# How a nanobody fits ribosomal protein L7Ae

The starting design is a nanobody (VHH) of 123 residues, modelled with its three binding loops, CDR1 to CDR3, against a largely helical face of ribosomal protein L7Ae/L30e/S12e/Gadd45 from Caldicellulosiruptor. All structures and outcomes here come from prediction, and none has been confirmed by experiment.

Target sequence: MSSSDIEALKTSQKTVGARQTAQAIQKGKAKVVFVAKDSDEWVVRDIIDMCKQKGIKLVFVDSKKELGKICGISVAASSAAIIE

Starting nanobody: EVQLVESGGGLVQPGGSLTLSCAASGFSLSVLPVAWYRQAPGKKRELVAGIRPNGDTYYMDSVKGRFTISRDNAKNSVYLQMNSLRAEDTAVYYCATPDGDPSGPGGYGDLLWGQGTLVTVSS

Computed backbone of the complex, before any changes:
Amino acid sequence: MSSSDIEALKTSQKTVGARQTAQAIQKGKAKVVFVAKDSDEWVVRDIIDMCKQKGIKLVFVDSKKELGKICGISVAASSAAIIE
Amino acid sequence: EVQLVESGGGLVQPGGSLTLSCAASGFSLSVLPVAWYRQAPGKKRELVAGIRPNGDTYYMDSVKGRFTISRDNAKNSVYLQMNSLRAEDTAVYYCATPDGDPSGPGGYGDLLWGQGTLVTVSS
């Protein structure tokens, strides 16, 4: 299931980064949220907590570099979300 | 463009107080964690204090009881109240929040930093 979610992220409308992703979760627009395992805890803690509270699916990716690559950007990303 | 701007640094005697401000422009801090770091000459930048969107705070051991971080979402700002200042608190203080400048080397996987504000504690 994580692999199919990762493939969906590549082609879906998305947010990239903690700022946009937190906003999308707050507004109820995030369908699936992705968090890089090597992110500083304080950077992603509130995103993870909000997903658990709201029942949003969390997918963990090995690194910020890999998540950036999946999102099609040339830089690393701590988090991302598929949005409607 | 997005940025953080620190202010409030200055020269103060040991035991004195200062309030640092961190103002964001181009985006809202209300859903983001914010942290203060400091860097003394020749030393690594170190985490001092942080505040979460839900209001929870945390501090490095050496500043607990002396420093207080707070958030004012209406002013899109975070503050660091520094009391009982000591010579070892002398440093450039930076505020930071998740997501760096997209044009920077770290991008969305790095922090956005302000330019820093110098605090000098000297007798």
């Amino acid at each position: 299931m994580s692999s199919s979610d990762i493939e969906a992220l590549k082609t879906s409308q998305k947010t990239v980064g903690a700022r946009q992703t937190a906003q999308a979760i707050q507004k109820g627009k995030a369908k699936v949220v992705f968090v890089a395992k090597d992110s500083d805890e304080w950077v992603v803690r509130d995103i993870i907590d909000m997903c658990k509270q709201k029942g949003i699916k969390l997918v963990f990716v090995d690194s910020k570099k890999e998540l950036g690559k999946i999102c099609g950007i040339s830089v690393a990303a701590s988090s991302a979300a598929i949005i409607e | 463009e997005v940025q953080l701007v620190e202010s409030g640094g200055g020269l103060v005697q040991p035991g004195g107080s200062l309030t640092l401000s961190c103002a964001a422009s181009g985006f809202s801090l209300s859903v983001l964690p914010v942290a203060w770091y400091r860097q003394a000459p020749g030393k690594k930048r170190e985490l001092v204090a942080g505040i979460r969107p839900n209001g929870d705070t945390y501090y490095m051991d050496s500043v607990k009881g002396r420093f207080t971080i707070s958030r004012d979402n209406a002013k899109n700002s975070v503050y660091l109240q520094m009391n009982s200042l000591r010579a070892e608190d002398t440093a450039v203080y930076y505020c930071a929040t998740p997501d760096g400048d997209p044009s920077g080397p770290g991008g969305y996987g790095d922090l956005l930093w302000g330019q820093g504000t110098l605090v000098t504690v000297s007798s």

Numbering runs sequentially along each chain, without an antibody scheme. Target Trp42 is surrounded by binder Pro33, Ala35, Tyr37, Tyr58, Pro98 and Leu111, with Tyr37 adding a hydrogen bond. In CDR1, Val31 and Leu32 rest on target Gln26 and Arg19, respectively. In CDR2, Arg52 and Pro53 meet target Asp46, although Arg52 also approaches the like charge of target Arg45. Each step makes substitutions in the current lead, the best binder so far.

## The tryptophan cradle and nearby loops

What happens with p.Pro33Lys + p.Tyr108Val + p.Leu112Tyr? The modelled interface deteriorates sharply, and the binder cannot be placed reliably. Of the three original residues, only Pro33 has a steady partner, target Trp42. A flexible, charged lysine may be a poor replacement for a compact ring there, though the two CDR3 substitutions could also contribute.

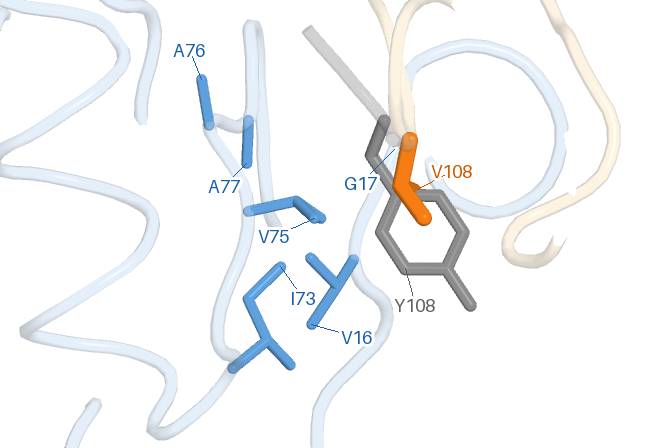
Binder p.Tyr108Val is shown with the old side chain in gray, the new in orange, and target residues including Val16, Ile73 and Val75 in blue. The close-ups each come from a single predicted structure, whose polar contacts are dashed; the text counts only contacts that most of the models share.

How do the larger aromatic residues of p.Leu32Tyr + p.Leu112Trp fare? They are strongly disfavored by the calculation, which finds no dependable pose. Leu32 normally lies against target Arg19, while Leu112 has no regular partner. Crowding is conceivable, but the new contacts are unknown.

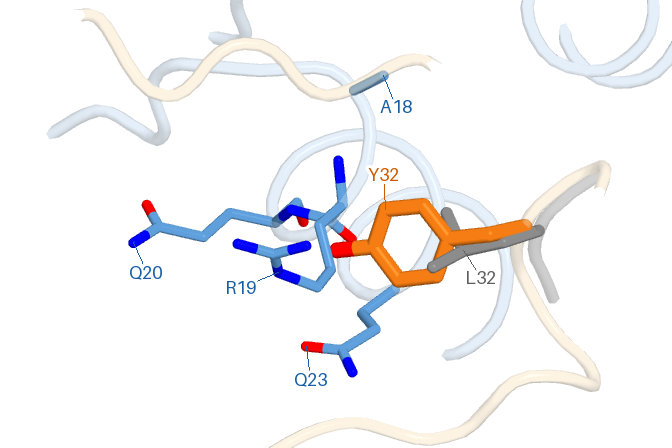
Binder p.Leu32Tyr is overlaid on the earlier pose near target Arg19, Gln20 and Gln23.

What about p.Pro33Ala + p.Gly106Phe + p.Gly109Ser? The modelled interface deteriorates, and its arrangement becomes uncertain. Alanine offers target Trp42 less surface than proline does. The two glycines have little or no contact with the target, so replacing them may matter more for the shape of CDR3.

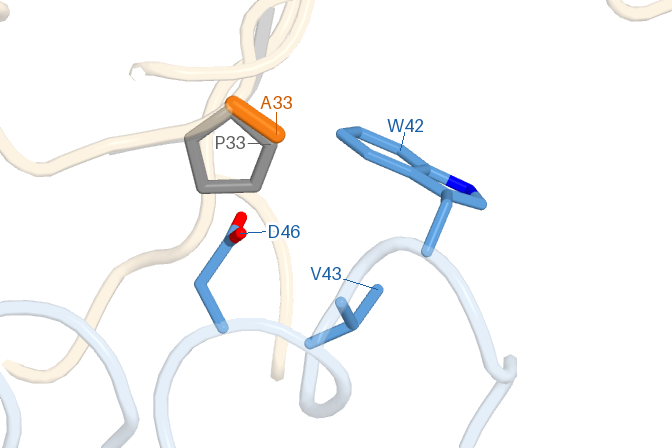
Binder p.Pro33Ala appears beside target Trp42, Val43 and Asp46.

Where does p.Pro33His + p.Val34Phe + p.Gly109Tyr take the design? The calculation disfavors it heavily and leaves its position unresolved. In the current lead, Val34 only grazes target Trp42, and Gly109 only grazes target Ala76. Such light contact need not mean there is room for a ring, and the loss of Pro33 is again a possible cause.

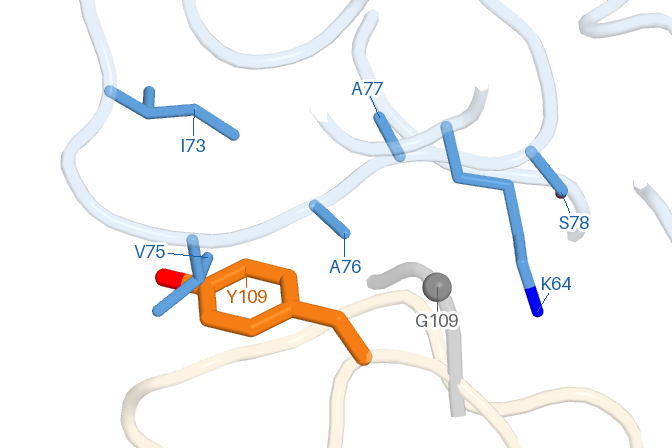
Binder p.Gly109Tyr is laid onto the earlier pose near target Lys64, Ala76 and Ser78.

What if two prolines change together, in p.Pro33Ala + p.Pro98Phe? The modelled interface deteriorates greatly, with no trustworthy placement. Both prolines touch target Trp42, and Pro98 also reaches target Ala18 and Val43. Because proline restricts the backbone, this step may disturb loop shape as well as packing.

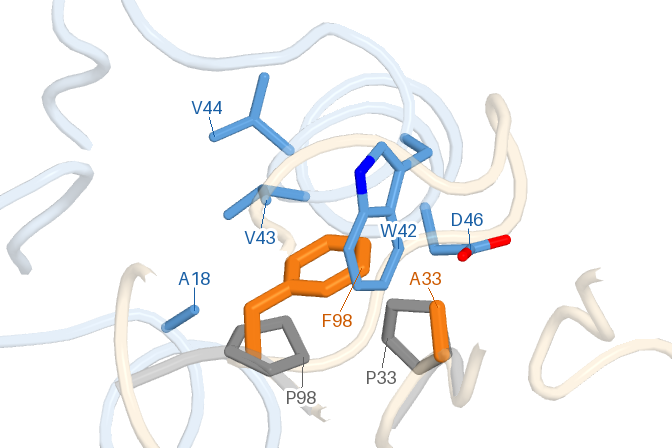
Binder p.Pro33Ala + p.Pro98Phe is superimposed on the earlier pose around target Ala18, Trp42 and Val43.

## Around the target's arginines

How does the calculation treat p.Arg52Lys + p.Ala96Leu + p.Leu112Asp? It strongly disfavors the step and settles on no clear pose. Lysine keeps the positive charge of Arg52 but loses the broad guanidinium group near target Arg45 and Asp46. Leucine adds bulk where Ala96 just brushes target Trp42, and Asp112 adds a charge. Their effects cannot be separated.

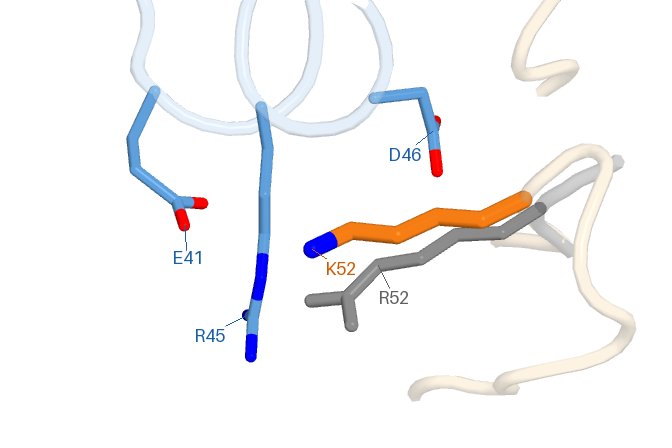
Binder p.Arg52Lys is overlaid on the earlier pose beside target Glu41, Arg45 and Asp46.

What comes of p.Leu32Asp + p.Gly100Glu + p.Leu111Met? The modelled interface deteriorates severely, and the docking is uncertain. Two acids near target Arg19 look complementary, but arginine also has a hydrocarbon stem, which may suit Leu32 better. Methionine meanwhile alters a residue lining target Trp42.

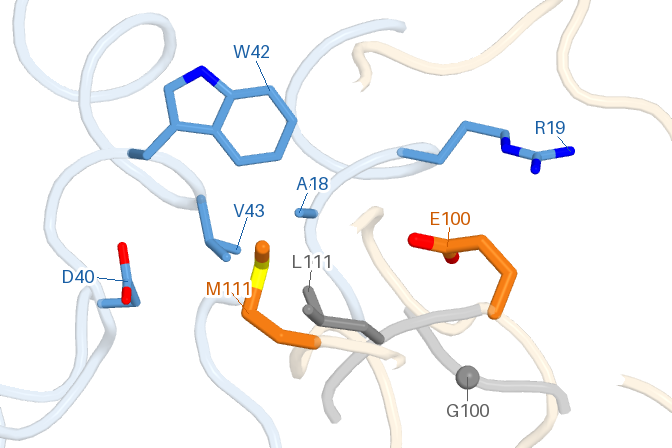
Binder p.Gly100Glu + p.Leu111Met is shown with target Arg19, Asp40 and Trp42.

## CDR2 and the far side of CDR3

What is the effect of p.Tyr58Arg + p.Tyr108Gly + p.Gly109Asp? The modelled interface improves greatly, and this becomes the current lead. The new residues do little directly: Arg58 only skims target Trp42 where tyrosine packed, Gly108 brushes target Val75 and Ala76, and Asp109 has no steady partner.

Elsewhere, binder Val2 gains contact with target Arg19, Ser30 hydrogen-bonds to target Gln26, and Val31 reaches target Met50. Binder Tyr37 lets go of target Trp42, and Arg52 stops packing against target Asp46, although their charges pair. The binder seems to have resettled, and no single substitution can take the credit.

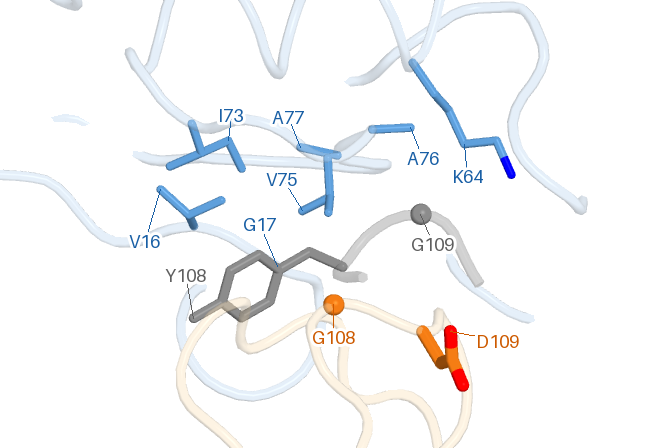
Binder p.Tyr108Gly + p.Gly109Asp appears near target Lys64, Val75 and Ala76.

From here, what does p.Ser28Tyr + p.Pro53Ser + p.Gly108Ala do? It is strongly disfavored by the calculation. Tyr28 makes a backbone hydrogen bond to target Gln23 and leans on target Gln26, Ser53 adds hydrogen bonds to target Asp46, and Ala108 meets target Ala77. Binder Asp109 also bonds to target Ser78. However, Ser30 loses its bond to target Gln26, and binder Asp101 loses its salt bridge to target Arg19. Those losses may outweigh the gains.

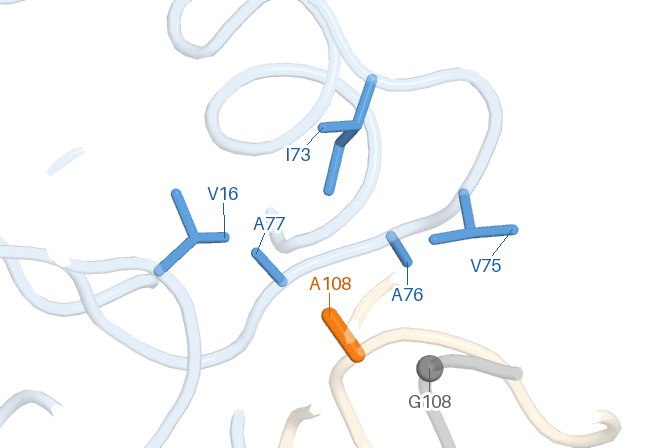
Binder p.Gly108Ala is drawn with target Val75, Ala76 and Ala77.

## The loops along the helices

How does p.Phe27Asn + p.Leu32Gly + p.Arg52Lys compare? The modelled interface deteriorates steeply, leaving no reliable arrangement. Phe27 and Leu32 both cover target Arg19 in the current lead, so the step removes much of the nonpolar surface around it. Lysine may also reproduce the Arg52 salt bridge to target Asp46 imperfectly.

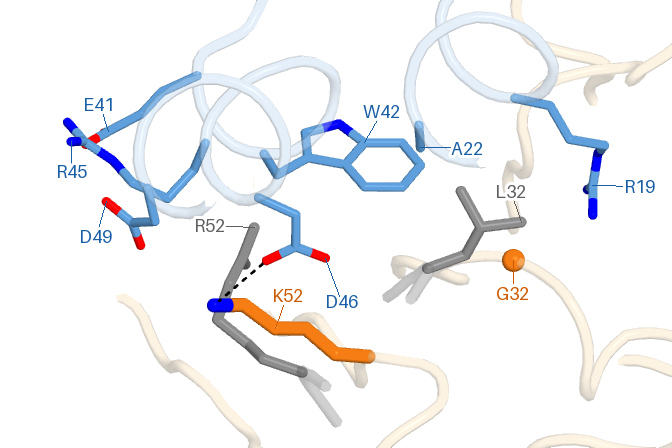
Binder p.Leu32Gly + p.Arg52Lys is shown with target Arg19, Arg45 and Asp46.

And p.Val31Ile + p.Pro53Ser + p.Ser103Gly? The calculation disfavors it. Ile31 keeps valine's contacts with target Ala22, Gln26 and Met50 and adds target Ile25. Ser53 again bonds to target Asp46, and Gly103 grazes target Val75 and Ala76. The hydrogen bond from binder Ser30 to target Gln26 disappears, which may contribute, but the contacts explain this outcome only in part.

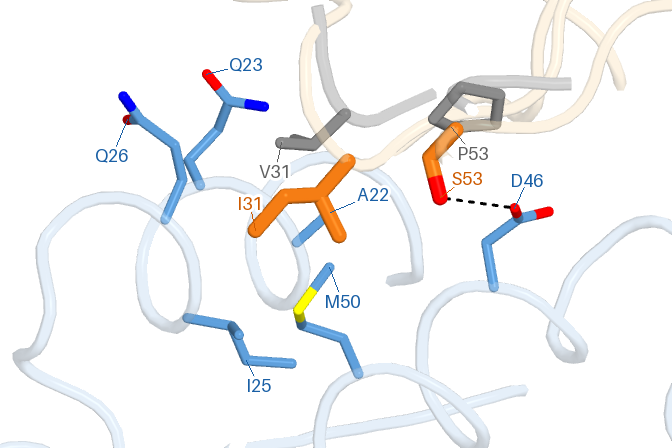
Binder p.Val31Ile + p.Pro53Ser appears beside target Ile25, Gln26, Asp46 and Met50.

What follows from p.Pro53Ser + p.Pro102Gly + p.Asp109Ser? The modelled interface deteriorates sharply. Ser53 bonds to target Asp46, and Ser109, like the aspartate before it, has no steady partner. Gly102 gives up proline's packing against target Val16 and Ile73, and neighboring Asp101 loses its salt bridge to target Arg19. Pro102 may therefore help hold this stretch of CDR3 in place.

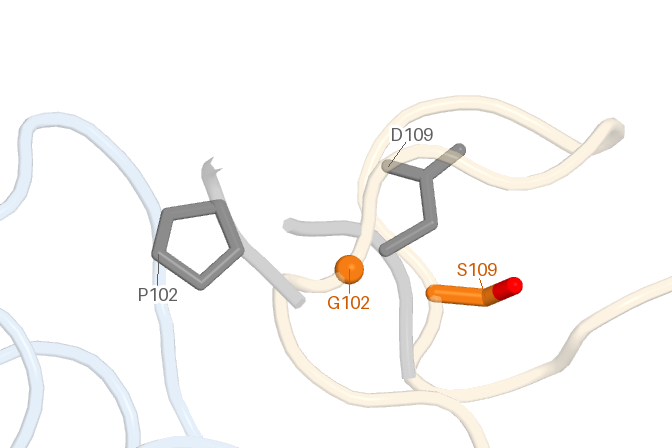
Binder p.Pro102Gly + p.Asp109Ser is shown with the old binder laid onto the new pose and no target residue near enough to draw.

What does the calculation make of p.Pro98Gly + p.Gly100Ala? The pair is heavily disfavored, and no firm pose emerges. Glycine removes the ring that rests on target Trp42 and Val43. Alanine adds a methyl group where Gly100 passes target Val16, Gly17 and Gln20. Lost packing or a changed backbone could each be responsible.

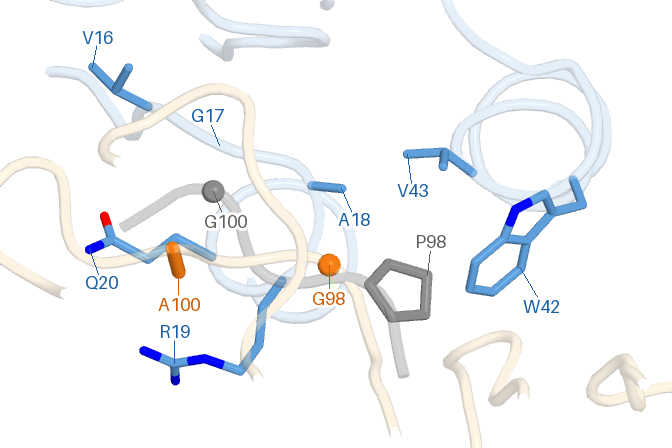
Binder p.Pro98Gly + p.Gly100Ala is drawn with target Gly17, Gln20, Trp42 and Val43.

How does the site respond to p.Leu32Tyr + p.Val34Ile + p.Arg52Val? The modelled interface deteriorates greatly, and the binder's placement is in doubt. Valine cannot replace the salt bridge from Arg52 to target Asp46. Tyrosine also changes the surface offered to target Arg19, while isoleucine enlarges a residue at the fringe of target Trp42.

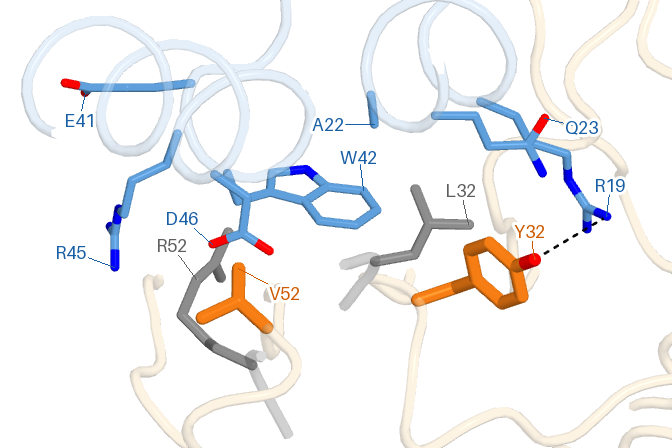
Binder p.Leu32Tyr + p.Arg52Val appears with target Arg19, Arg45 and Asp46.

What about p.Ser30Tyr + p.Gly100Ser + p.Leu111Gly? The calculation strongly disfavors this combination and cannot position it with confidence. It removes both the serine that bonds to target Gln26 and the leucine side chain against target Trp42, either of which could be costly. Gly100 is again replaced alongside other residues, so its own role stays unclear.

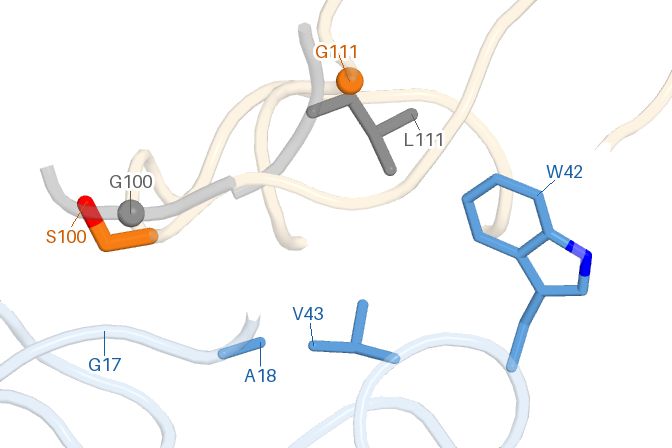
Binder p.Gly100Ser + p.Leu111Gly is shown near target Gly17, Ala18 and Trp42.

## CDR3 and its neighbors

What happens when p.Gly104Ser + p.Pro105Gly alters the middle of CDR3? The modelled interface improves, and both substitutions join the current lead. Neither original residue has a steady target contact. Ser104 has none either, and Gly105 only brushes target Val75.

Further along, however, binder Gly108 gains a backbone-to-backbone hydrogen bond with target Ala76. Asp109 now lies against target Ser39 and pairs with target Lys64, while Leu32 gains target Ala22. Removing the proline and moving the glycine plausibly lets the loop settle closer.

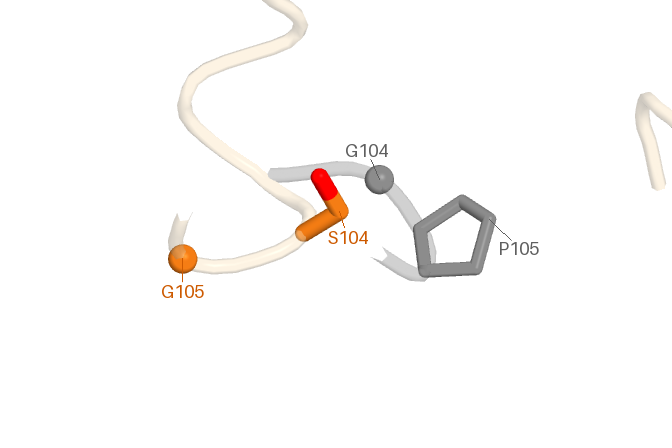
Binder p.Gly104Ser + p.Pro105Gly is shown with the old binder overlaid on the new pose and no target residue within drawing distance.

How do the two phenylalanines of p.Val31Phe + p.Pro98Phe fare? They are strongly disfavored by the calculation, with no dependable pose to inspect. Val31 already fits among target Ala22, Gln26 and Met50, and Pro98 against target Trp42 and Val43. One or both sites may lack room for so large a ring.

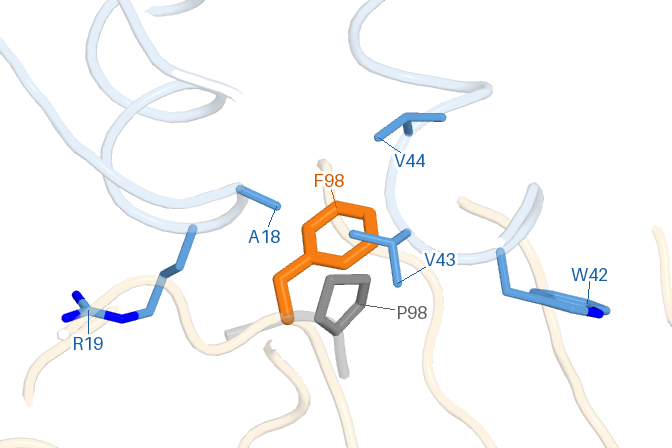
Binder p.Pro98Phe appears beside target Ala18, Trp42 and Val43.

What does added positive charge do in p.Pro53Arg + p.Asp109Arg? The modelled interface deteriorates severely. Binder Arg53 keeps contact with target Asp46 and reaches target Met50 and Gln53. Arg109, though, loses all of aspartate's contacts with target Ser39, Asp40, Val43 and Lys64, possibly through repulsion by the lysine. Binder Asp110 takes over that salt bridge, but the backbone bonds from Ser28 to target Gln23 and from Gly108 to target Ala76 are gone.

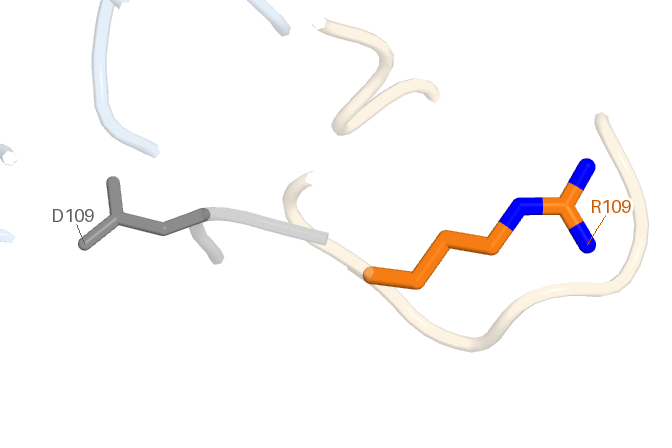
Binder p.Asp109Arg is shown with the old binder superimposed on the new pose and no target residue close enough to include.

## What this target wants

The best design overall carries p.Tyr58Arg + p.Gly104Ser + p.Pro105Gly + p.Tyr108Gly + p.Gly109Asp. The calculation strongly favors it over the start and predicts its interface with confidence.

Its sequence: EVQLVESGGGLVQPGGSLTLSCAASGFSLSVLPVAWYRQAPGKKRELVAGIRPNGDTRYMDSVKGRFTISRDNAKNSVYLQMNSLRAEDTAVYYCATPDGDPSSGGGGDDLLWGQGTLVTVSS

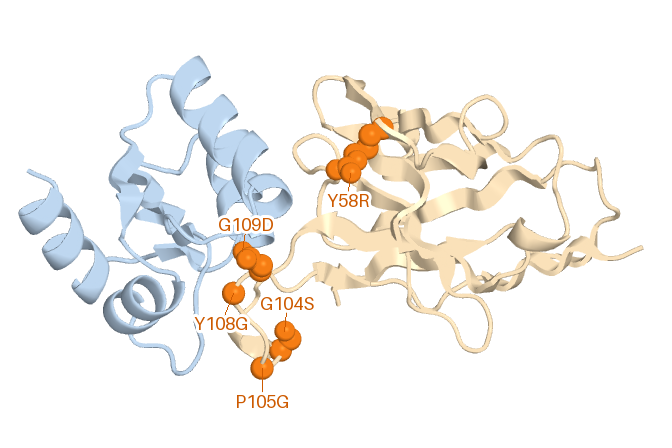
The whole complex is shown with the target in pale blue, the binder in pale orange, and side chains that differ from the start as orange spheres.

The predictions favor compact, nonpolar side chains around target Trp42, supplied by binder Pro33, Ala35, Pro98 and Leu111. At target Arg19 they favor both nonpolar cover, from binder Val2, Phe27 and Leu32, and negative charge, from binder Asp99 and Asp101. Along the helices, a small hydrogen-bonding Ser30 and a modestly sized Val31 suit target Gln26 and its surroundings, while positive Arg52 pairs with target Asp46 and Asp49.

In CDR3, the favored arrangement keeps Pro102 against target Val16 and Ile73, has glycines at 105 and 108, and offers an acid at 109 to target Lys64.

The predictions disfavor combinations that enlarge or strip away the packing residues, replace binder Pro53, or put a positive charge at binder position 109. Extra contacts alone are a poor guide, since several disfavored steps add them while losing established ones. Every step changes several residues, so each preference for a single position remains an inference.